A nanobody against a Mycolicibacterium DUF4226 protein

The surface this nanobody covers is mostly helical, mixing acidic, polar and hydrophobic side chains, and extends onto a loop near the end of the target chain. The target is a DUF4226 domain-containing protein from Mycolicibacterium, possibly just one domain of it. All structures and binding changes here are a computer model's predictions, not measurements.

Target sequence: MAGQSSEPSGSIPEHEDRLVARNAKISAADRELEDIITGAYENAVNSKARLTRISEEIEQRAAAQESLPDDSPMVGRELHQFLLAKQQEIAKIVTDAAADAAARRDRLRQLSFDDSTSPQA

Starting nanobody: QVQLVESGGGSVQAGGSLRLSCAASGSFSIILGMGWYRQAPGKQRELVAAIALLGETKYADFVKGRFTISRDNAKNTVYLQMNSLKPEDTAVYYCKALTPNSSGRRGTEAYWGQGTQVTVSS

Predicted complex (target, then binder):
Amino acid sequence: MAGQSSEPSGSIPEHEDRLVARNAKISAADRELEDIITGAYENAVNSKARLTRISEEIEQRAAAQESLPDDSPMVGRELHQFLLAKQQEIAKIVTDAAADAAARRDRLRQLSFDDSTSPQA
Amino acid sequence: QVQLVESGGGSVQAGGSLRLSCAASGSFSIILGMGWYRQAPGKQRELVAAIALLGETKYADFVKGRFTISRDNAKNTVYLQMNSLKPEDTAVYYCKALTPNSSGRRGTEAYWGQGTQVTVSS
Repeated sequence: MAGQSSEPSGSIPEHEDRLVARNAKISAADRELEDIITGAYENAVNSKARLTRISEEIEQRAAAQESLPDDSPMVGRELHQFLLAKQQEIAKIVTDAAADAAARRDRLRQLSFDDSTSPQA
Repeated sequence: QVQLVESGGGSVQAGGSLRLSCAASGSFSIILGMGWYRQAPGKQRELVAAIALLGETKYADFVKGRFTISRDNAKNTVYLQMNSLKPEDTAVYYCKALTPNSSGRRGTEAYWGQGTQVTVSS
């Protein structure tokens, strides 16, 4: 005696569809958190790449300098101008990275997770 | 590919404590952040707590100091110490991890665990 007449309605496929729909409704706050973390990582990678390139340029200039006459005034002035330019490039990279980190910290601090049913006073 | 395995869920009475663990395994260069999310039946999945690689943490407002997230980078494991549990904390708790894109392109990838049930009875 099988008493069950209608089984398939509300079966596994409809249940899976509801689960998929709920998983796709990741809150906007979670997306913002993920974006903050992703952006911080990408900025760190970019800053490291820029600093690495500057380090390589300095090493190449130092190697070239060893083959030049020591007491030439023009060579000394040119080296000074090169190093000053690299110092300025490094300072900008560091300043930009610090500003980005501060901005991302502020975004994280201000992030409010889905509480739109806010309790009224 | 990253696999996340949660453990430590179970049933407790209100006021009790549980400690959830989530261990990451598989092929990845680094885990940029990990977090705990929860979903009660009929409700939207919500963040509970997250911790970034350098130790920065973020908690949902409902935590109100009752939960503490921590991370053991050497074991690629995140923990959630849950104290003063309430019946409204009953949910499936999911672990999430963010990694650099495995293809080497820009961006990150998110991985989710299968969840562990936490039940708090009054």

Residues are numbered sequentially along each chain, without an antibody numbering scheme. All mutations are in the binder, and each mutant is compared with the parent sequence, meaning the best design up to that point.

Q: Binder A50 in CDR2 grazes target L33. In CDR3, the G107 backbone hydrogen-bonds to target E42, and T108 rests against target T38 and hydrogen-bonds to it. What does A50K/G107T/T108I do?

A: Predicted affinity decreases sharply, and the model finds no reliable pose. The mutant puts a charge beside a hydrophobic residue, restricts a flexible backbone and removes a hydroxyl. Any of these could be responsible.

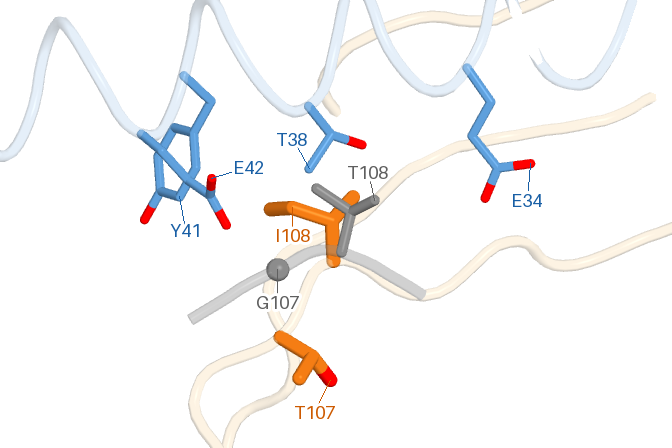
G107T/T108I on the parent's pose near target E34, T38, Y41 and E42, with old side chains gray, new ones orange and target residues blue. In every panel, a dashed line is a polar contact in that particular model; some don't hold up in repeat predictions, and the text doesn't count them.

Q: What happens with T108V alone, at the binder residue that hydrogen-bonds to target T38?

A: This mutant is expected to be a much weaker binder, and it has no dependable pose. Valine is shaped like threonine but has a methyl in place of the hydroxyl, so the lost hydrogen bond is the likely cause.

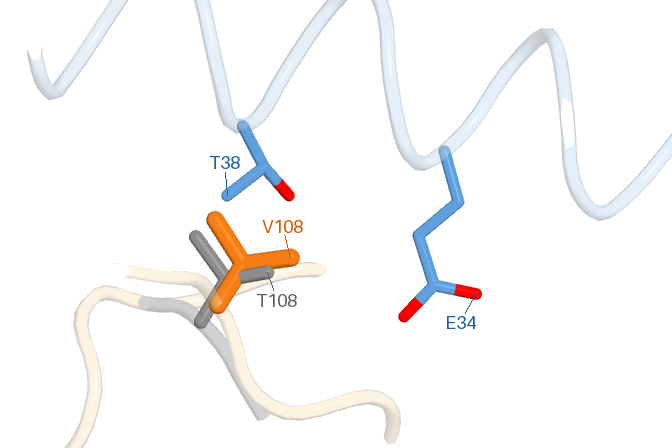
T108V on the parent's pose, with target E34 and T38.

Q: Binder L98 in CDR3 lies against target E34 and I37, while G107 and T108 bond to target E42 and T38. How does L98Y/G107L/T108N fare?

A: Computed binding goes far down, with no convincing placement on the target. Asparagine is still polar, but two bulkier residues arrive with it. Crowding is plausible, though no single mutation can be blamed.

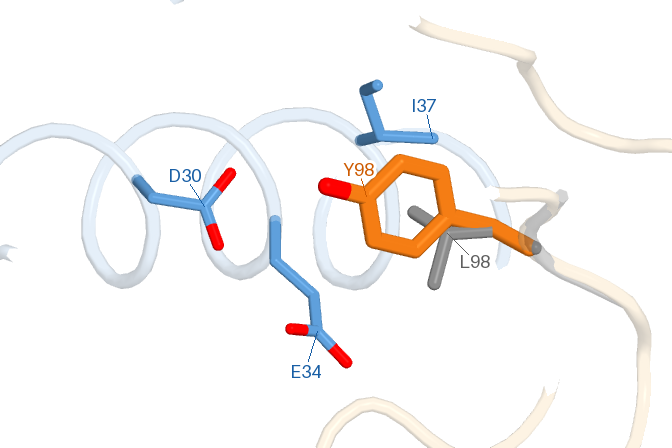
L98Y on the parent's pose, with target D30, E34 and I37.

Q: What about T108S, which removes a methyl from the binder residue facing target T38?

A: Predicted affinity increases, and this becomes the parent sequence. S108 keeps both the hydrogen bond and the packing with T38. The pose shifts, bringing binder I30 against target Y41 and binder R106 against target E42. Keeping the hydroxyl while shedding the branch may let the loop settle more comfortably.

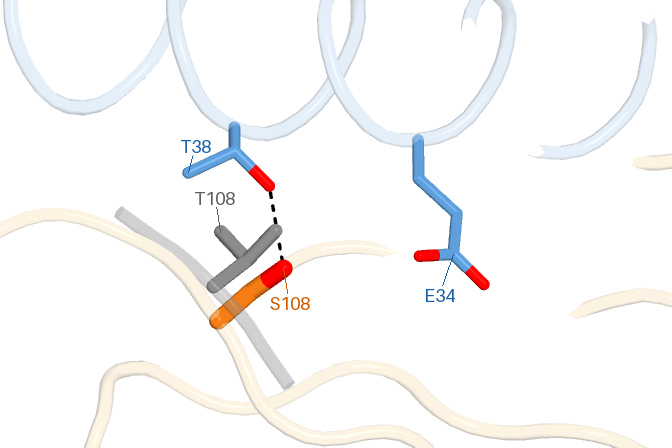
T108S with target E34 and T38.

Q: Binder L32 in CDR1 now sits against target T38 and Y41. What is the effect of L32F?

A: The mutant is less likely to bind, by the model. F32 touches the same two residues, but CDR3 pays a price: R106 stops packing against target E42, G107 loses its bond to E42, and S108 stops packing against T38. The larger ring probably nudges that loop away.

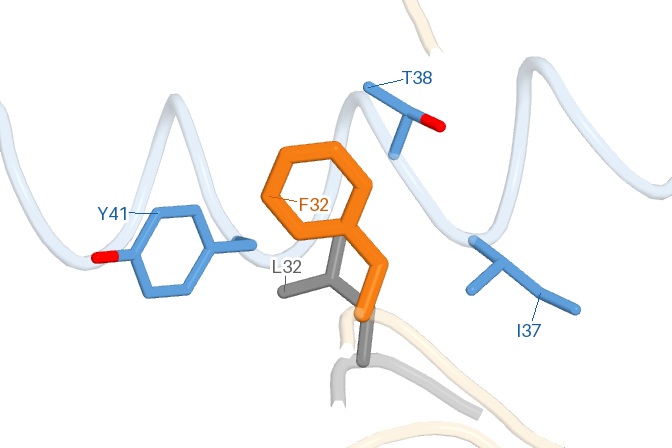
L32F with target I37, T38 and Y41.

Q: Binder L98 contacts target E34 and I37. What follows from L98N?

A: Computed binding goes down steeply, and no trustworthy pose emerges. Asparagine is near leucine in size but polar, which suggests that this spot needs a hydrophobic side chain, even beside an acidic target residue.

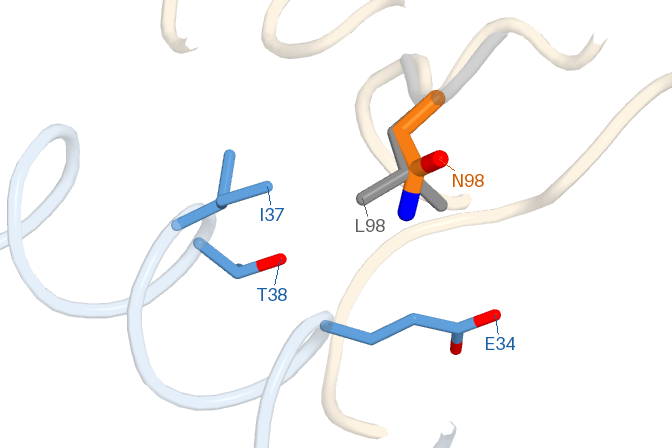
L98N on the parent's pose, with target E34, I37 and T38.

Q: Binder L32 touches target T38 and Y41, L98 touches target E34 and I37, and R106 in CDR3 forms a salt bridge with target E42. What does L32F/L98H/R106Q do?

A: It is far less likely to bind, by the model, which cannot place it reliably. L32F is unfavorable alone, and histidine is another polar replacement for L98. Both may contribute, and the share of R106Q is unknown.

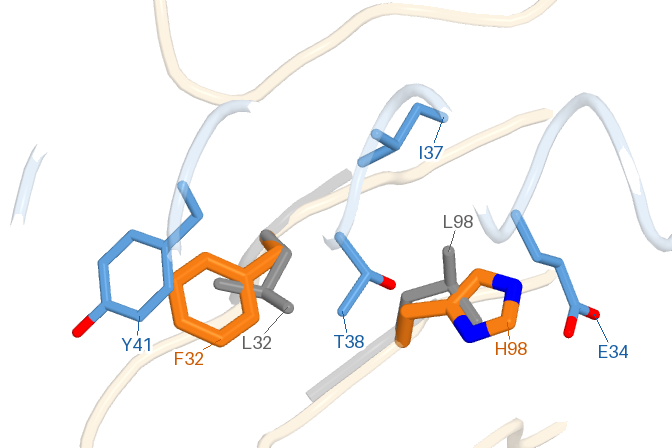
L32F/L98H on the parent's pose, with target E34, I37, T38 and Y41.

Q: Binder L53 in CDR2 makes no consistent contact with the target. How does L53S compare?

A: Predicted affinity is essentially unchanged, so the parent sequence stays. Serine makes no lasting contact either, so there is probably little to gain or lose here in this pose.

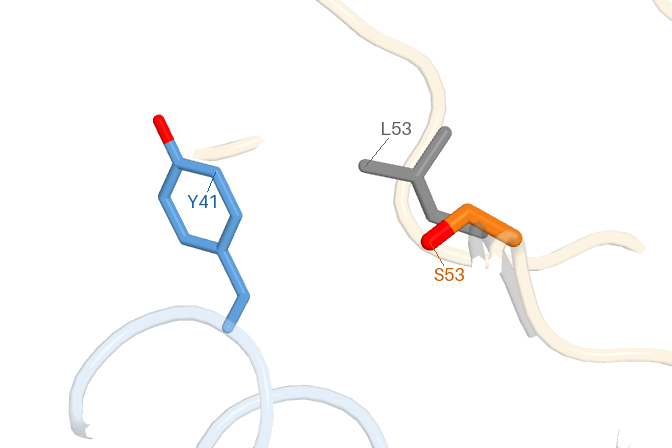
L53S with target Y41.

Q: Binder I30 in CDR1 leans on target Y41. What happens with I30S?

A: Computed binding holds about level, and the mutation is not kept. S30 only brushes the ring. Binder L32 and P100 also contact Y41 in the parent sequence, which may make the isoleucine dispensable.

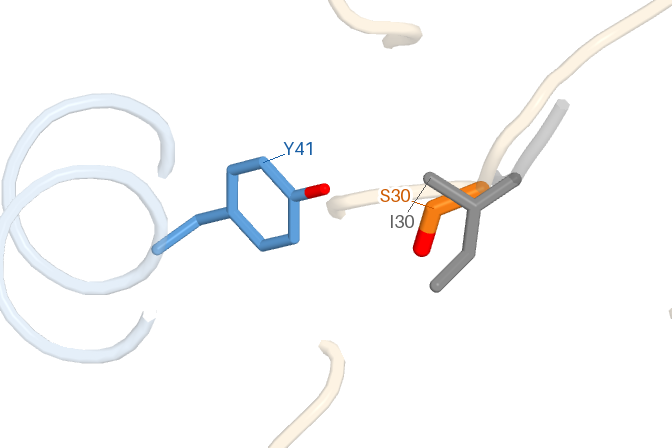
I30S with target Y41.

Q: Binder L32 meets target T38 and Y41, R106 pairs with target E42, and S108 bonds to target T38. What comes of L32N/R106G/S108H?

A: The mutant is expected to be a weaker binder. N32 keeps the leucine's partners, G106 loses the salt bridge, and H108 contacts and hydrogen-bonds to both target E34 and T38. Binder K58 also reaches target L33, and L98 reaches T38. The added contacts evidently do not compensate, perhaps because residue 32 is now polar, though the mutations cannot be separated.

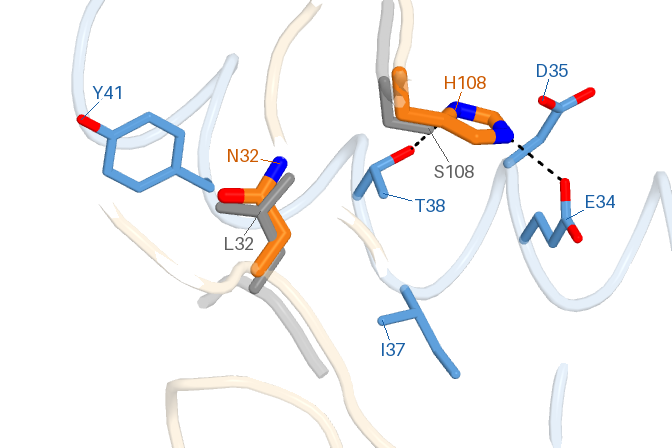
L32N/S108H with target E34, D35, I37, T38 and Y41.

Q: Binder P100 in CDR3 rests on target Y41. What does P100E change?

A: The mutant is about as likely to bind, by the model, and is set aside. E100 hardly meets Y41, the pose shifts, and binder R106 no longer packs against target E42. Neither contact seems essential.

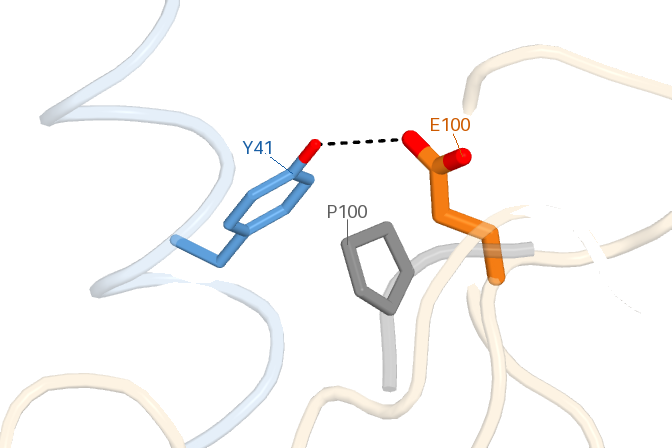
P100E with target Y41.

Q: Binder R106 forms a salt bridge with target E42. What happens when R106E reverses its charge?

A: Predicted affinity stays much the same, and the parent sequence stands. E106 lies against E42 despite their like charges, and binder Q44 gains a hydrogen bond to target S27. The salt bridge may be worth little, as is common when water can screen the charges.

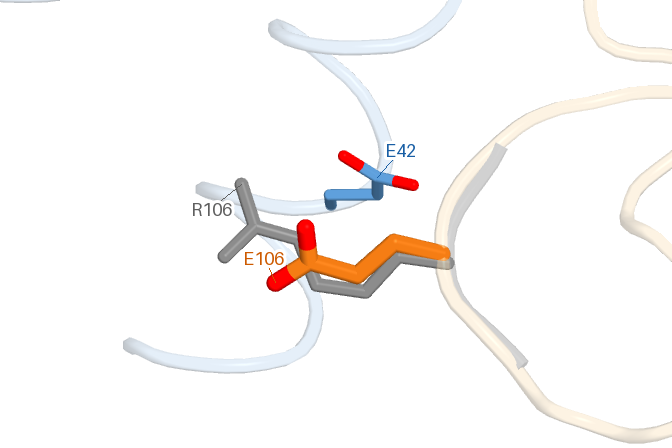
R106E with target E42.

Q: And R106N, which gives target E42 a short, neutral neighbor instead of arginine?

A: Computed binding hardly moves, so arginine is retained. N106 makes only a glancing contact with E42. With positive, negative and neutral residues faring alike, this position appears tolerant.

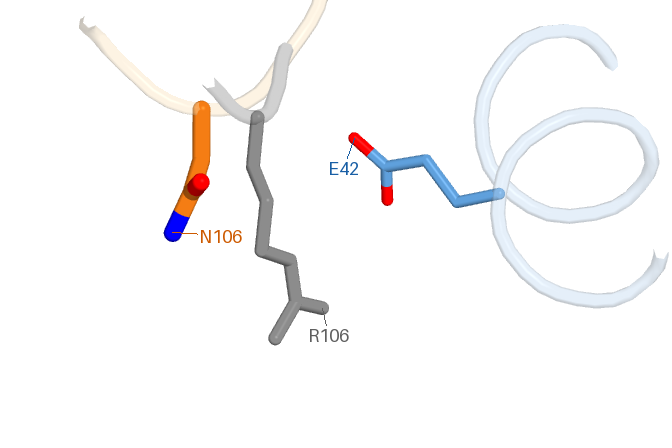
R106N with target E42.

Q: Binder I30 touches target Y41, L32 touches target T38 and Y41, and L53 has no regular partner. How does I30S/L32V/L53S fare?

A: It is expected to be a stronger binder, and all three mutations enter the parent sequence. V32 contacts target I37 as well as T38 and Y41. S30 lies against Y41 and hydrogen-bonds to it, while S53 grazes it. Binder L54 gains target A40 and K58 gains target L33, although L98 leaves I37.

Each serine is neutral alone, which points toward the compact valine allowing a closer fit. L32V is never tested separately, however, so the gain may require the combination.

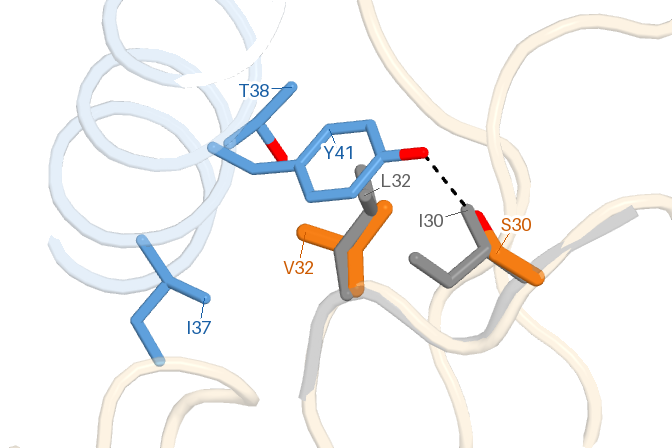
L32V/I30S with target I37, T38 and Y41, the old binder overlaid on the new pose.

Q: Binder A110 in CDR3 lightly touches target E34. What is the result of A110W?

A: Predicted affinity decreases greatly. W110 only skims target D30 and E34, the pose shifts, and binder V32 loses target T38. The large ring probably disturbs the fit without finding a hydrophobic partner on this acidic patch.

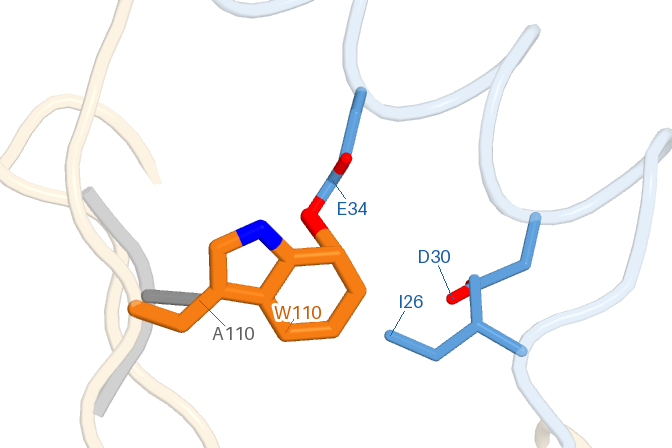
A110W with target I26, D30 and E34, the old binder overlaid on the new pose.

Q: Binder A52 in CDR2 sits against target I37. What does A52G do?

A: Computed binding goes up, and the mutation joins the parent sequence. G52 has little contact with I37, and binder S30 loses its hydrogen bond to target Y41. However, binder A50 now packs against target L33, and binder E56 against target L108. Removing the methyl may let CDR2 lie closer to the target.

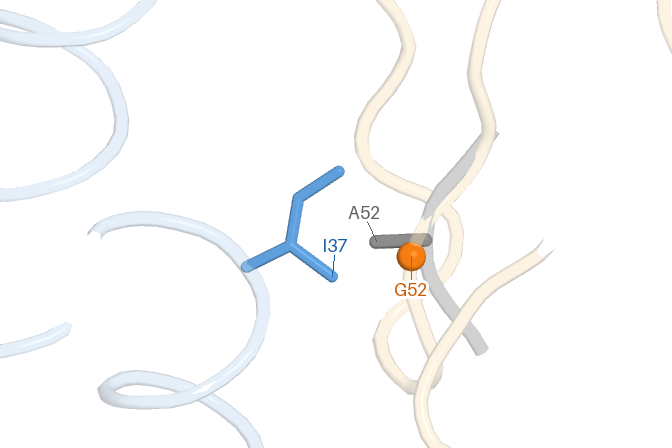
A52G with target I37.

Q: Binder V32 contacts target I37, T38 and Y41. How does V32P compare?

A: The mutant is much less likely to bind, by the model, and yields no credible pose. Proline is also compact and nonpolar, but it constrains the backbone and lacks an amide hydrogen, so it may distort CDR1.

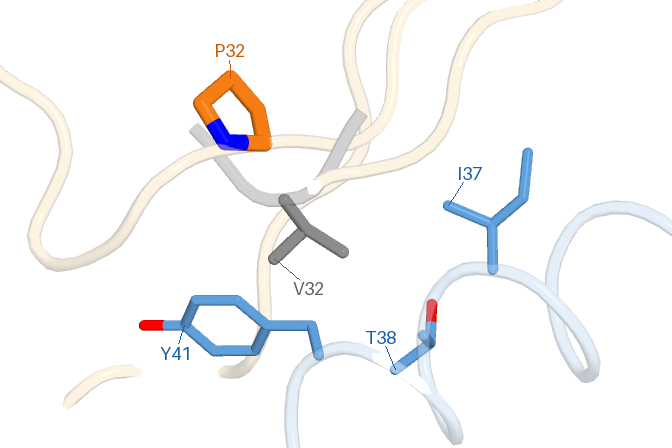
V32P on the parent's pose, with target I37, T38 and Y41.

The best design overall carries I30S/L32V/A52G/L53S/T108S. It is expected to be a much stronger binder than the starting nanobody, and its interface is modelled with confidence.

Final nanobody: QVQLVESGGGSVQAGGSLRLSCAASGSFSSIVGMGWYRQAPGKQRELVAAIGSLGETKYADFVKGRFTISRDNAKNTVYLQMNSLKPEDTAVYYCKALTPNSSGRRGSEAYWGQGTQVTVSS

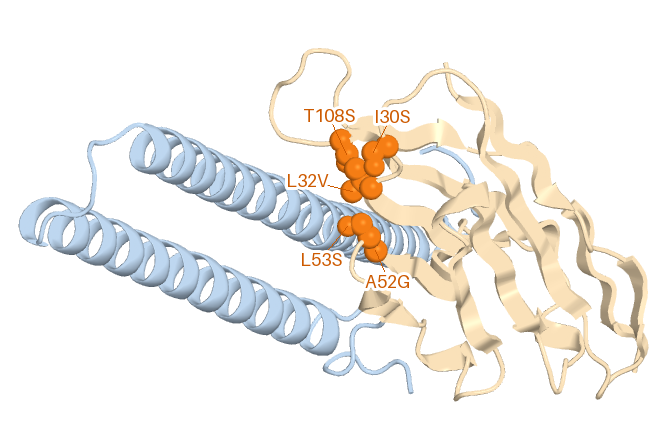
The final complex, with the target pale blue, the binder pale orange and side chains that differ from the start as orange spheres.

Q: What does this target want from a binder?

A: The predictions favor a close fit of modest side chains against the helix bearing target E34, I37, T38 and Y41. They favor a compact hydrophobic residue at binder position 32, with valine in the best design, and leucine at 98, against target E34. Position 108 does best with serine, a small hydrogen-bonding partner for target T38, and glycine at 52 appears to help its neighbors reach the target.

Several unmutated binder residues support this core, though their importance is untested. K96 forms salt bridges with target D30 and E34, and Y37 hydrogen-bonds to D30. L47 covers target L33 and F113, while K58 hydrogen-bonds to the backbone of target L108 and L111. G107 keeps its backbone bond to target E42, but is replaced only alongside other mutations.

Binder positions 30, 53, 100 and 106 tolerate the single mutations tried. The predictions argue against phenylalanine or proline at 32, a polar residue at 98, a purely hydrophobic one at 108 and tryptophan at 110. On this surface, they tend to reward trimming a side chain while keeping its useful chemistry.